The target was the Cupin 2 conserved barrel domain protein from Protofrankia.

Target sequence: MHVSVTAGTALPHDVEATLVRQGLRPYRWSAGPGEIFDEHTHAQHKVLFCVNGKIIFRVGGTDWPMRPGDRLDLPANTRHEAIAGPAGATCVEAFLPATGPQPGDVSV

Starting minibinder sequence: MILSDEEFFSLFRKIAKKMTGKSDKAIEKKIEKNKKEIRDYFDSGSADPNKYIEVLREAVQIFFFPR

Folding the sequences together gives this model.
Amino acid sequence: MHVSVTAGTALPHDVEATLVRQGLRPYRWSAGPGEIFDEHTHAQHKVLFCVNGKIIFRVGGTDWPMRPGDRLDLPANTRHEAIAGPAGATCVEAFLPATGPQPGDVSV
Amino acid sequence: MILSDEEFFSLFRKIAKKMTGKSDKAIEKKIEKNKKEIRDYFDSGSADPNKYIEVLREAVQIFFFPR
Repeated sequence: MHVSVTAGTALPHDVEATLVRQGLRPYRWSAGPGEIFDEHTHAQHKVLFCVNGKIIFRVGGTDWPMRPGDRLDLPANTRHEAIAGPAGATCVEAFLPATGPQPGDVSV
Repeated sequence: MILSDEEFFSLFRKIAKKMTGKSDKAIEKKIEKNKKEIRDYFDSGSADPNKYIEVLREAVQIFFFPR
């Protein structure tokens, strides 16, 4: 499985509620202008939605820019870093459990 | 099964120490700053006891590591 950004459709009114109905634990966060997220990994697949602003994820030297409506899939143990755009960004993310919803089961 | 705050944060501290290697003082400071949000994350989904360790690791990832 590889990192991907799926170009957005209109986001639902309540992204968090939609993810909860699909069996996930959503977490909403905001980044300030130009805020940097240092390179790291995490053990679970992360699905992340940009809901406001802009943010760029860098994976293996490739930039994955995100605008509101875009979805990022970060496979388990994928080394990545990120930088928020000049007006910041707001995102909603969820980790996929080891048993439970698969990436193809998640939609908003 | 629902964990009390005492039970939850006892487990959370152990996992945070293992994952981060930070001092007890640094971990307590982070917990104090984010206590409600950490518990709310855990409580936002299934109460399946077989998944508690996985969800605790998710919470440590969210509150102690970059996005």

Every structure and binding outcome described here was computed, and none was measured.

The first mutant was F42E, in the binder's second helix, where F42 had hydrogen-bonded through its backbone to the target's R25. It was predicted to bind more weakly than the starting design, and no reliable pose emerged. Glutamate could have made the same backbone bond, so the phenylalanine ring may have mattered for supporting the binder's own fold.

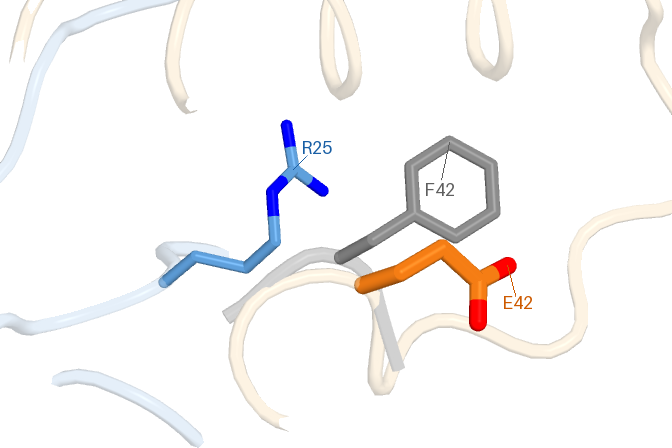
F42E is shown beside the target's R25, with the old side chain gray, the new one orange and the target blue. Dashes in these pictures mark polar contacts in a single prediction; some don't hold up in repeat predictions, and the text doesn't count them.

E58Q altered a third-helix residue that hydrogen-bonded to the target's Q44 and lay against Q44 and F95. In the prediction, this mutant bound about as well as the starting design. Glutamine kept the packing but lost the hydrogen bond, suggesting that neither that bond nor the charge was essential.

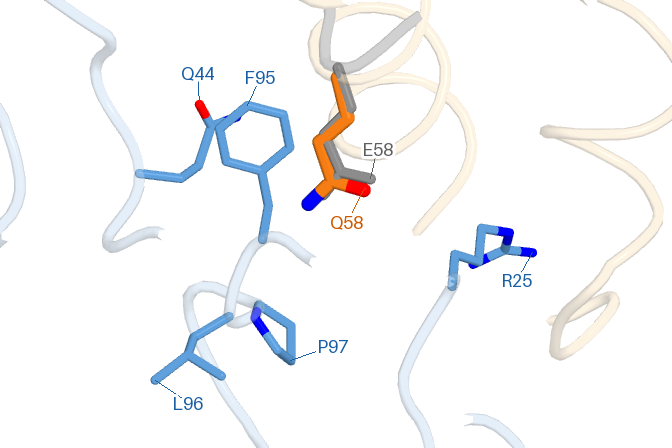
E58Q is shown with the target's R25, Q44, F95 and P97.

One turn earlier, E54L replaced a glutamate that rested on the target's P97 and hydrogen-bonded to Q44 and the backbone of A98. Predicted affinity fell, and the binder could not be placed with confidence. A leucine side chain cannot form hydrogen bonds, which probably made it a poor match for these polar partners.

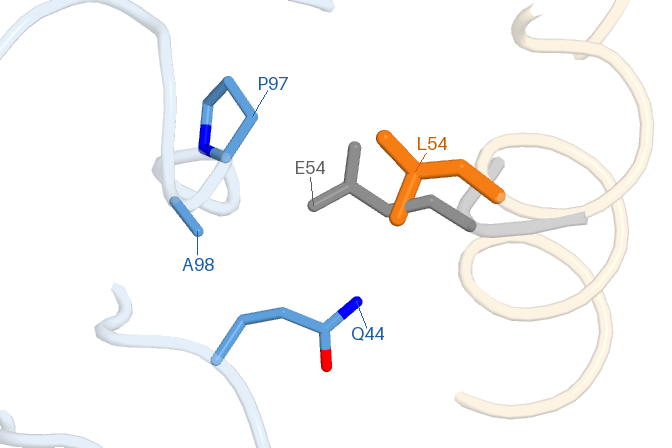
E54L is shown with the target's Q44, P97 and A98.

G45K added a side chain in the second helix, where glycine had only grazed the target's R25. Binding was expected to drop sharply. No dependable pose was found, though a positive charge so near an arginine was plausibly unwelcome.

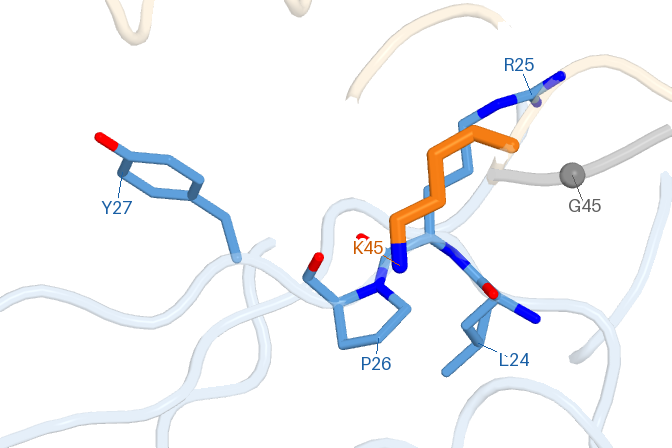
G45K is laid onto the earlier design's pose, near the target's L24, R25, P26 and Y27.

G45Y put a tyrosine in place of that same lightly touching glycine. Computed affinity rose, making this the best design so far. The ring lay against the target's R25 and P26, and the residue hydrogen-bonded to the P26 backbone, apparently using surface that glycine had left uncovered. The neighbors adjusted too: the binder's E54 formed a salt bridge with R25, Y41 traded packing on R25 for a bond to its backbone, and F42 lost its bond to R25.

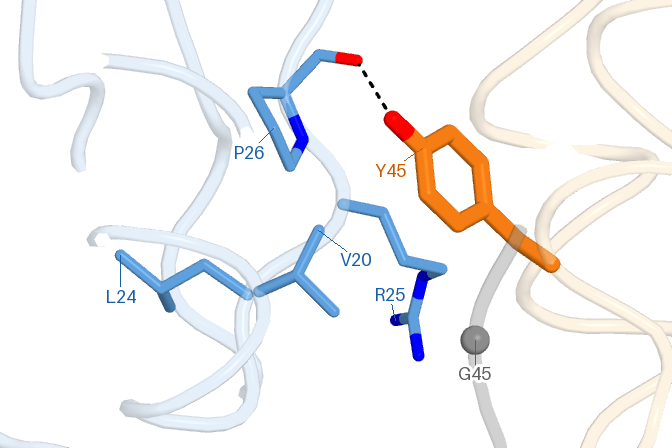
G45Y is shown with the target's V20, L24, R25 and P26.

With Y45 carried forward, Y41W enlarged a second-helix residue that bonded to the target's R25 backbone and packed against Y27. This mutant was modelled as binding like the best design so far, and was not kept. Tryptophan covered R25 and Y27 and bonded to the P26 backbone instead. Either aromatic side chain, each with a hydrogen-bond donor, seemed to serve.

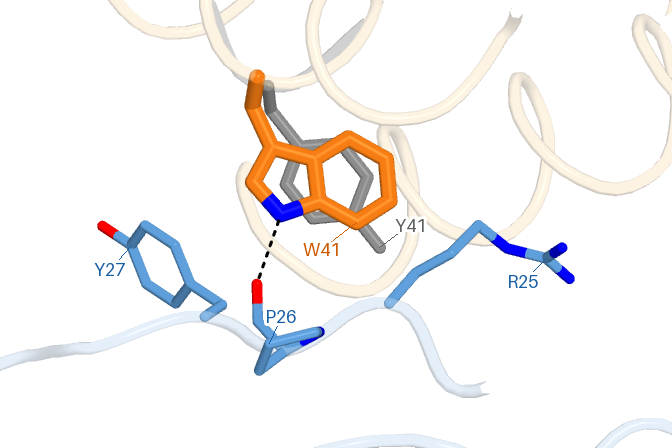
Y41W is shown with the target's R25, P26 and Y27.

R67I changed the binder's last residue, which leaned on the target's W29 and F37 while its backbone bonded to K46 and H80. The mutant was predicted to bind more weakly than the best design so far. Isoleucine kept those contacts and added others, including H40, H42 and F57, but the binder's P66 lost its packing on D38 and H40. A branched side chain may have fitted only at its neighbor's expense; a longer list of contacts did not mean a better interface.

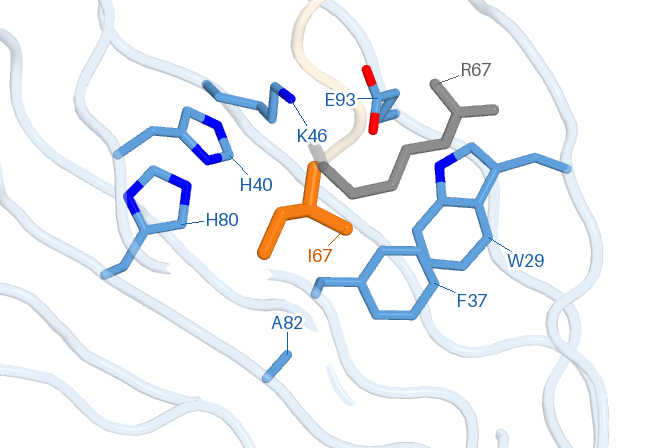
R67I is shown with the target's W29, F37, H40, K46 and H80.

E37L replaced a second-helix glutamate that by now only brushed the target's Y27. The prediction was for much poorer binding, with no trustworthy pose. Losing so faint a contact did not explain a change of that size.

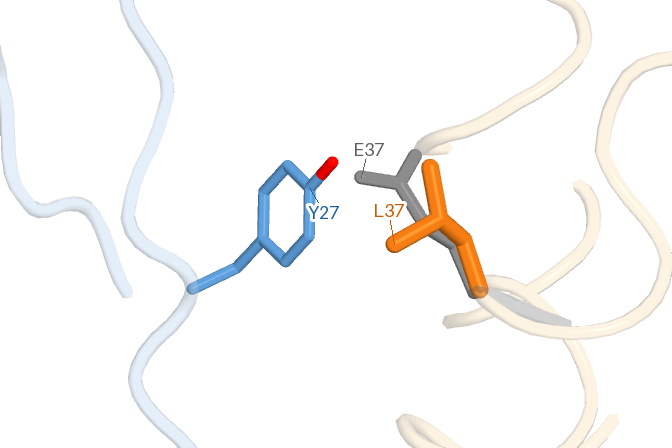
E37L is laid onto the earlier design's pose, beside the target's Y27.

I62W changed a third-helix residue that sat against the target's Y27. Modelled affinity declined. Tryptophan kept Y27 and reached E93, A94 and F95, while the binder's P66 came away from F37 and D38. The large ring may have nudged the binder's tail out of place.

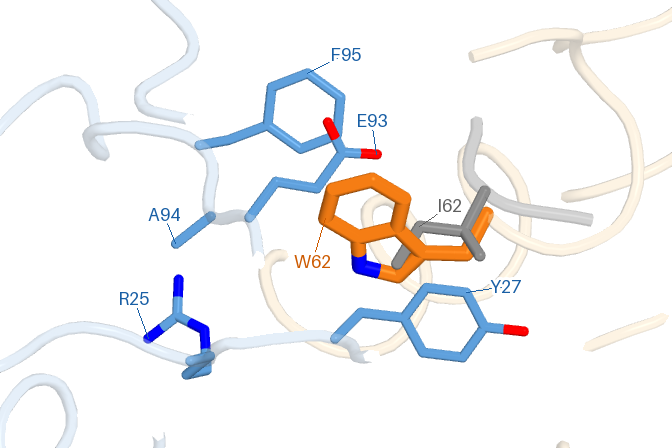
I62W is shown with the target's Y27, E93, A94 and F95.

I62F tried a smaller ring in place of the same isoleucine on Y27. Binding was expected to go down steeply, and no convincing pose was obtained. Together, these mutants suggested that the site preferred a compact aliphatic group, although size alone could not explain why phenylalanine fared worse than tryptophan.

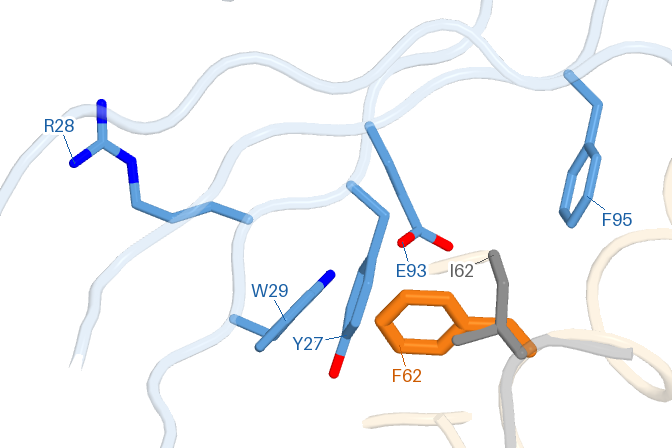
I62F is laid onto the earlier design's pose, near the target's Y27, W29, E93 and F95.

In the tail, P66Y replaced a proline that touched the target's F37, D38 and H40 and bonded to H40 through its backbone. Computed affinity was essentially unaltered, so proline stayed. Tyrosine retained only the backbone bond, while the binder's Q61 gained bonds to Q44 and the A43 backbone, perhaps offsetting the lost packing.

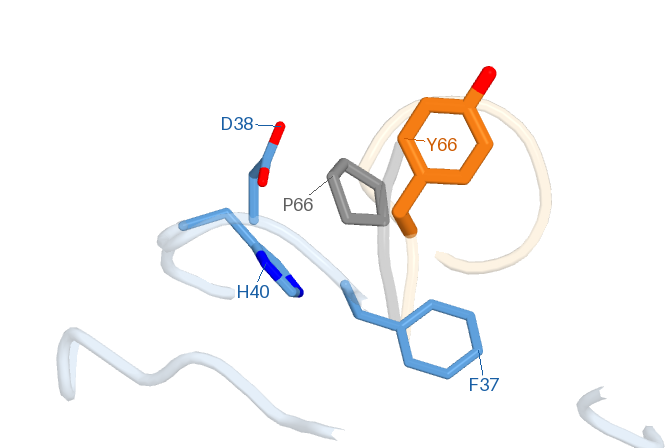
P66Y is shown with the target's F37, D38 and H40.

E58N shortened a glutamate that now formed a salt bridge with the target's R25 and packed on F95. The mutant was predicted to bind better and became the best design so far. Asparagine kept F95 and gave up the salt bridge, and the binder's E54 regained its bond to the A98 backbone. Since glutamine had made little difference, albeit before G45Y, the shorter length may have mattered more than the loss of charge.

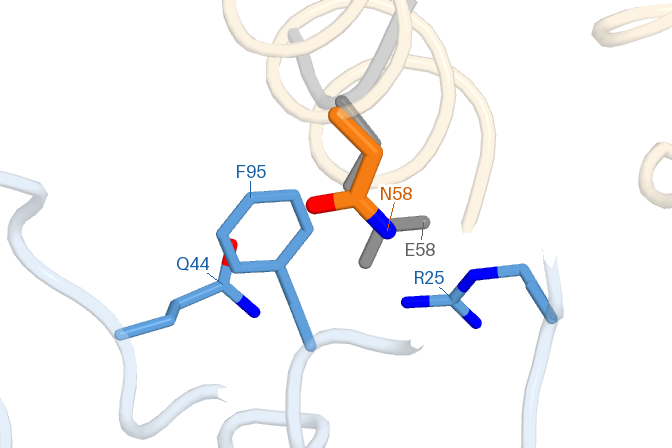
E58N is shown with the target's R25, Q44 and F95.

With Y45 and N58 in place, R67G removed the terminal side chain that lay on the target's W29 and F37. Predicted binding was far tighter, and this became the best design so far. Glycine gave up that packing but kept the backbone bonds to K46 and H80. The binder's F65 now packed on H40 and took over the backbone bond to it from P66, and Q61 bonded to H42. The valuable part of residue 67 was probably its main chain, which seemed to settle more easily without a side chain.

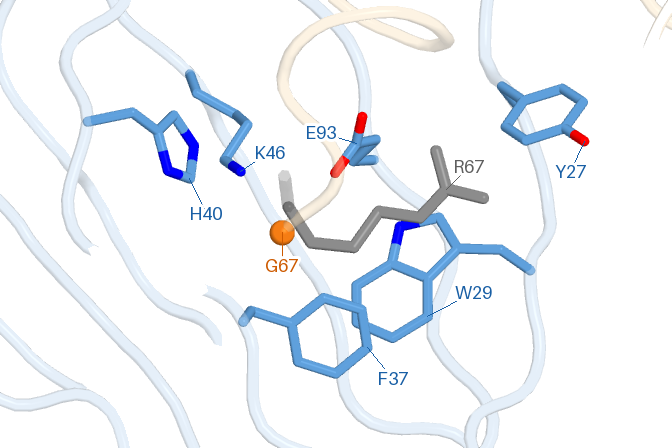
R67G is shown with the target's W29, F37, H40 and K46.

Y52I, made with G67 also retained, changed a third-helix residue that had no lasting contact with the target. The mutant was expected to bind far worse. Isoleucine made no steady contact either, so the interface offered no explanation; the tyrosine may have helped hold the binder's helices in position.

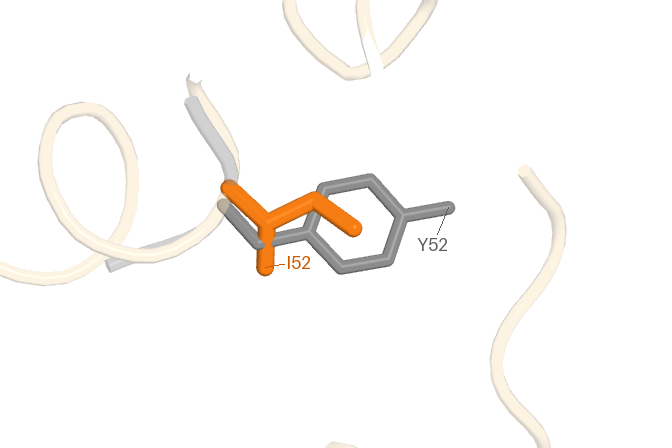
Y52I is shown with no target residue close enough to be drawn.

E37A trimmed the glutamate at the fringe of the target's Y27. Predicted affinity held steady, and the mutation was not adopted. Alanine likewise only skimmed Y27. The glutamate thus appeared dispensable, hinting that the earlier trouble had come from leucine's greasy bulk.

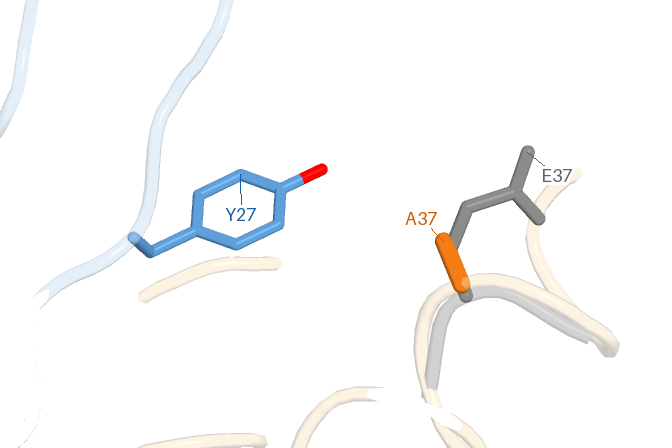
E37A is shown beside the target's Y27.

G67W placed a tryptophan at the terminal position, whose backbone bonded to the target's K46 and H80. Binding was predicted to fall heavily, and no reliable pose remained. Together with the results for arginine and isoleucine, this suggested that side-chain bulk hindered the seating of the chain end.

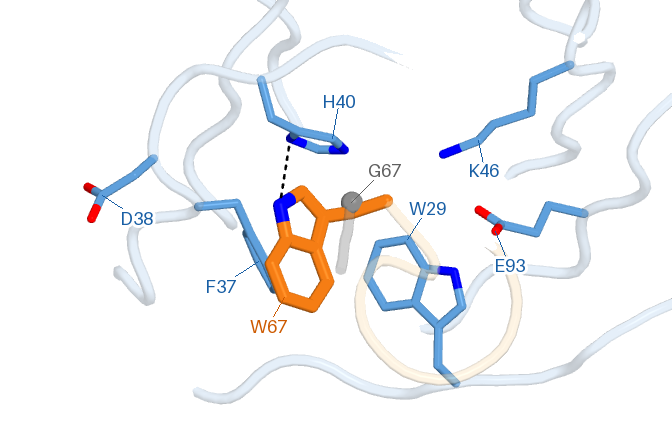
G67W is shown with the target's W29, F37, H40, K46 and E93.

The best design overall carried G45Y+E58N+R67G. It was predicted to bind far better than the starting design, with a confidently modelled interface.

Final sequence: MILSDEEFFSLFRKIAKKMTGKSDKAIEKKIEKNKKEIRDYFDSYSADPNKYIEVLRNAVQIFFFPG

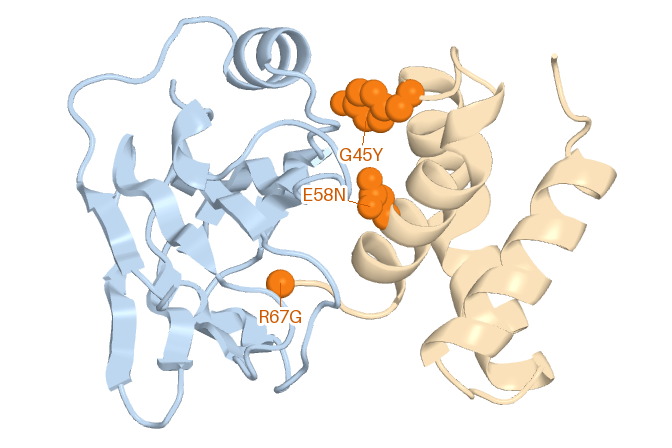
The final complex is shown with the target pale blue, the binder pale orange and the side chains that differ from the start as orange spheres.

The predictions favored a binder that covered the target's R25, P26 and Y27 with aromatic side chains able to hydrogen-bond to its backbone: tyrosine at binder position 45, and tyrosine or tryptophan at 41. Along the third helix, they favored glutamate at 54 for the target's R25 and A98, a short amide at 58 against F95, and isoleucine at 62 against Y27. The binder's V55, Q61 and F63 also contributed contacts, but were never varied. In the tail, F65 met the target's H40, position 66 accepted proline or tyrosine, and a terminal glycine was preferred, its backbone bonded to K46 and H80.

The predictions disfavored bulk at binder position 67, aromatic rings at 62, lysine at 45 and leucine at 37 or 54. They also favored leaving the binder's F42 and Y52 alone, although neither side chain made a steady contact with the target.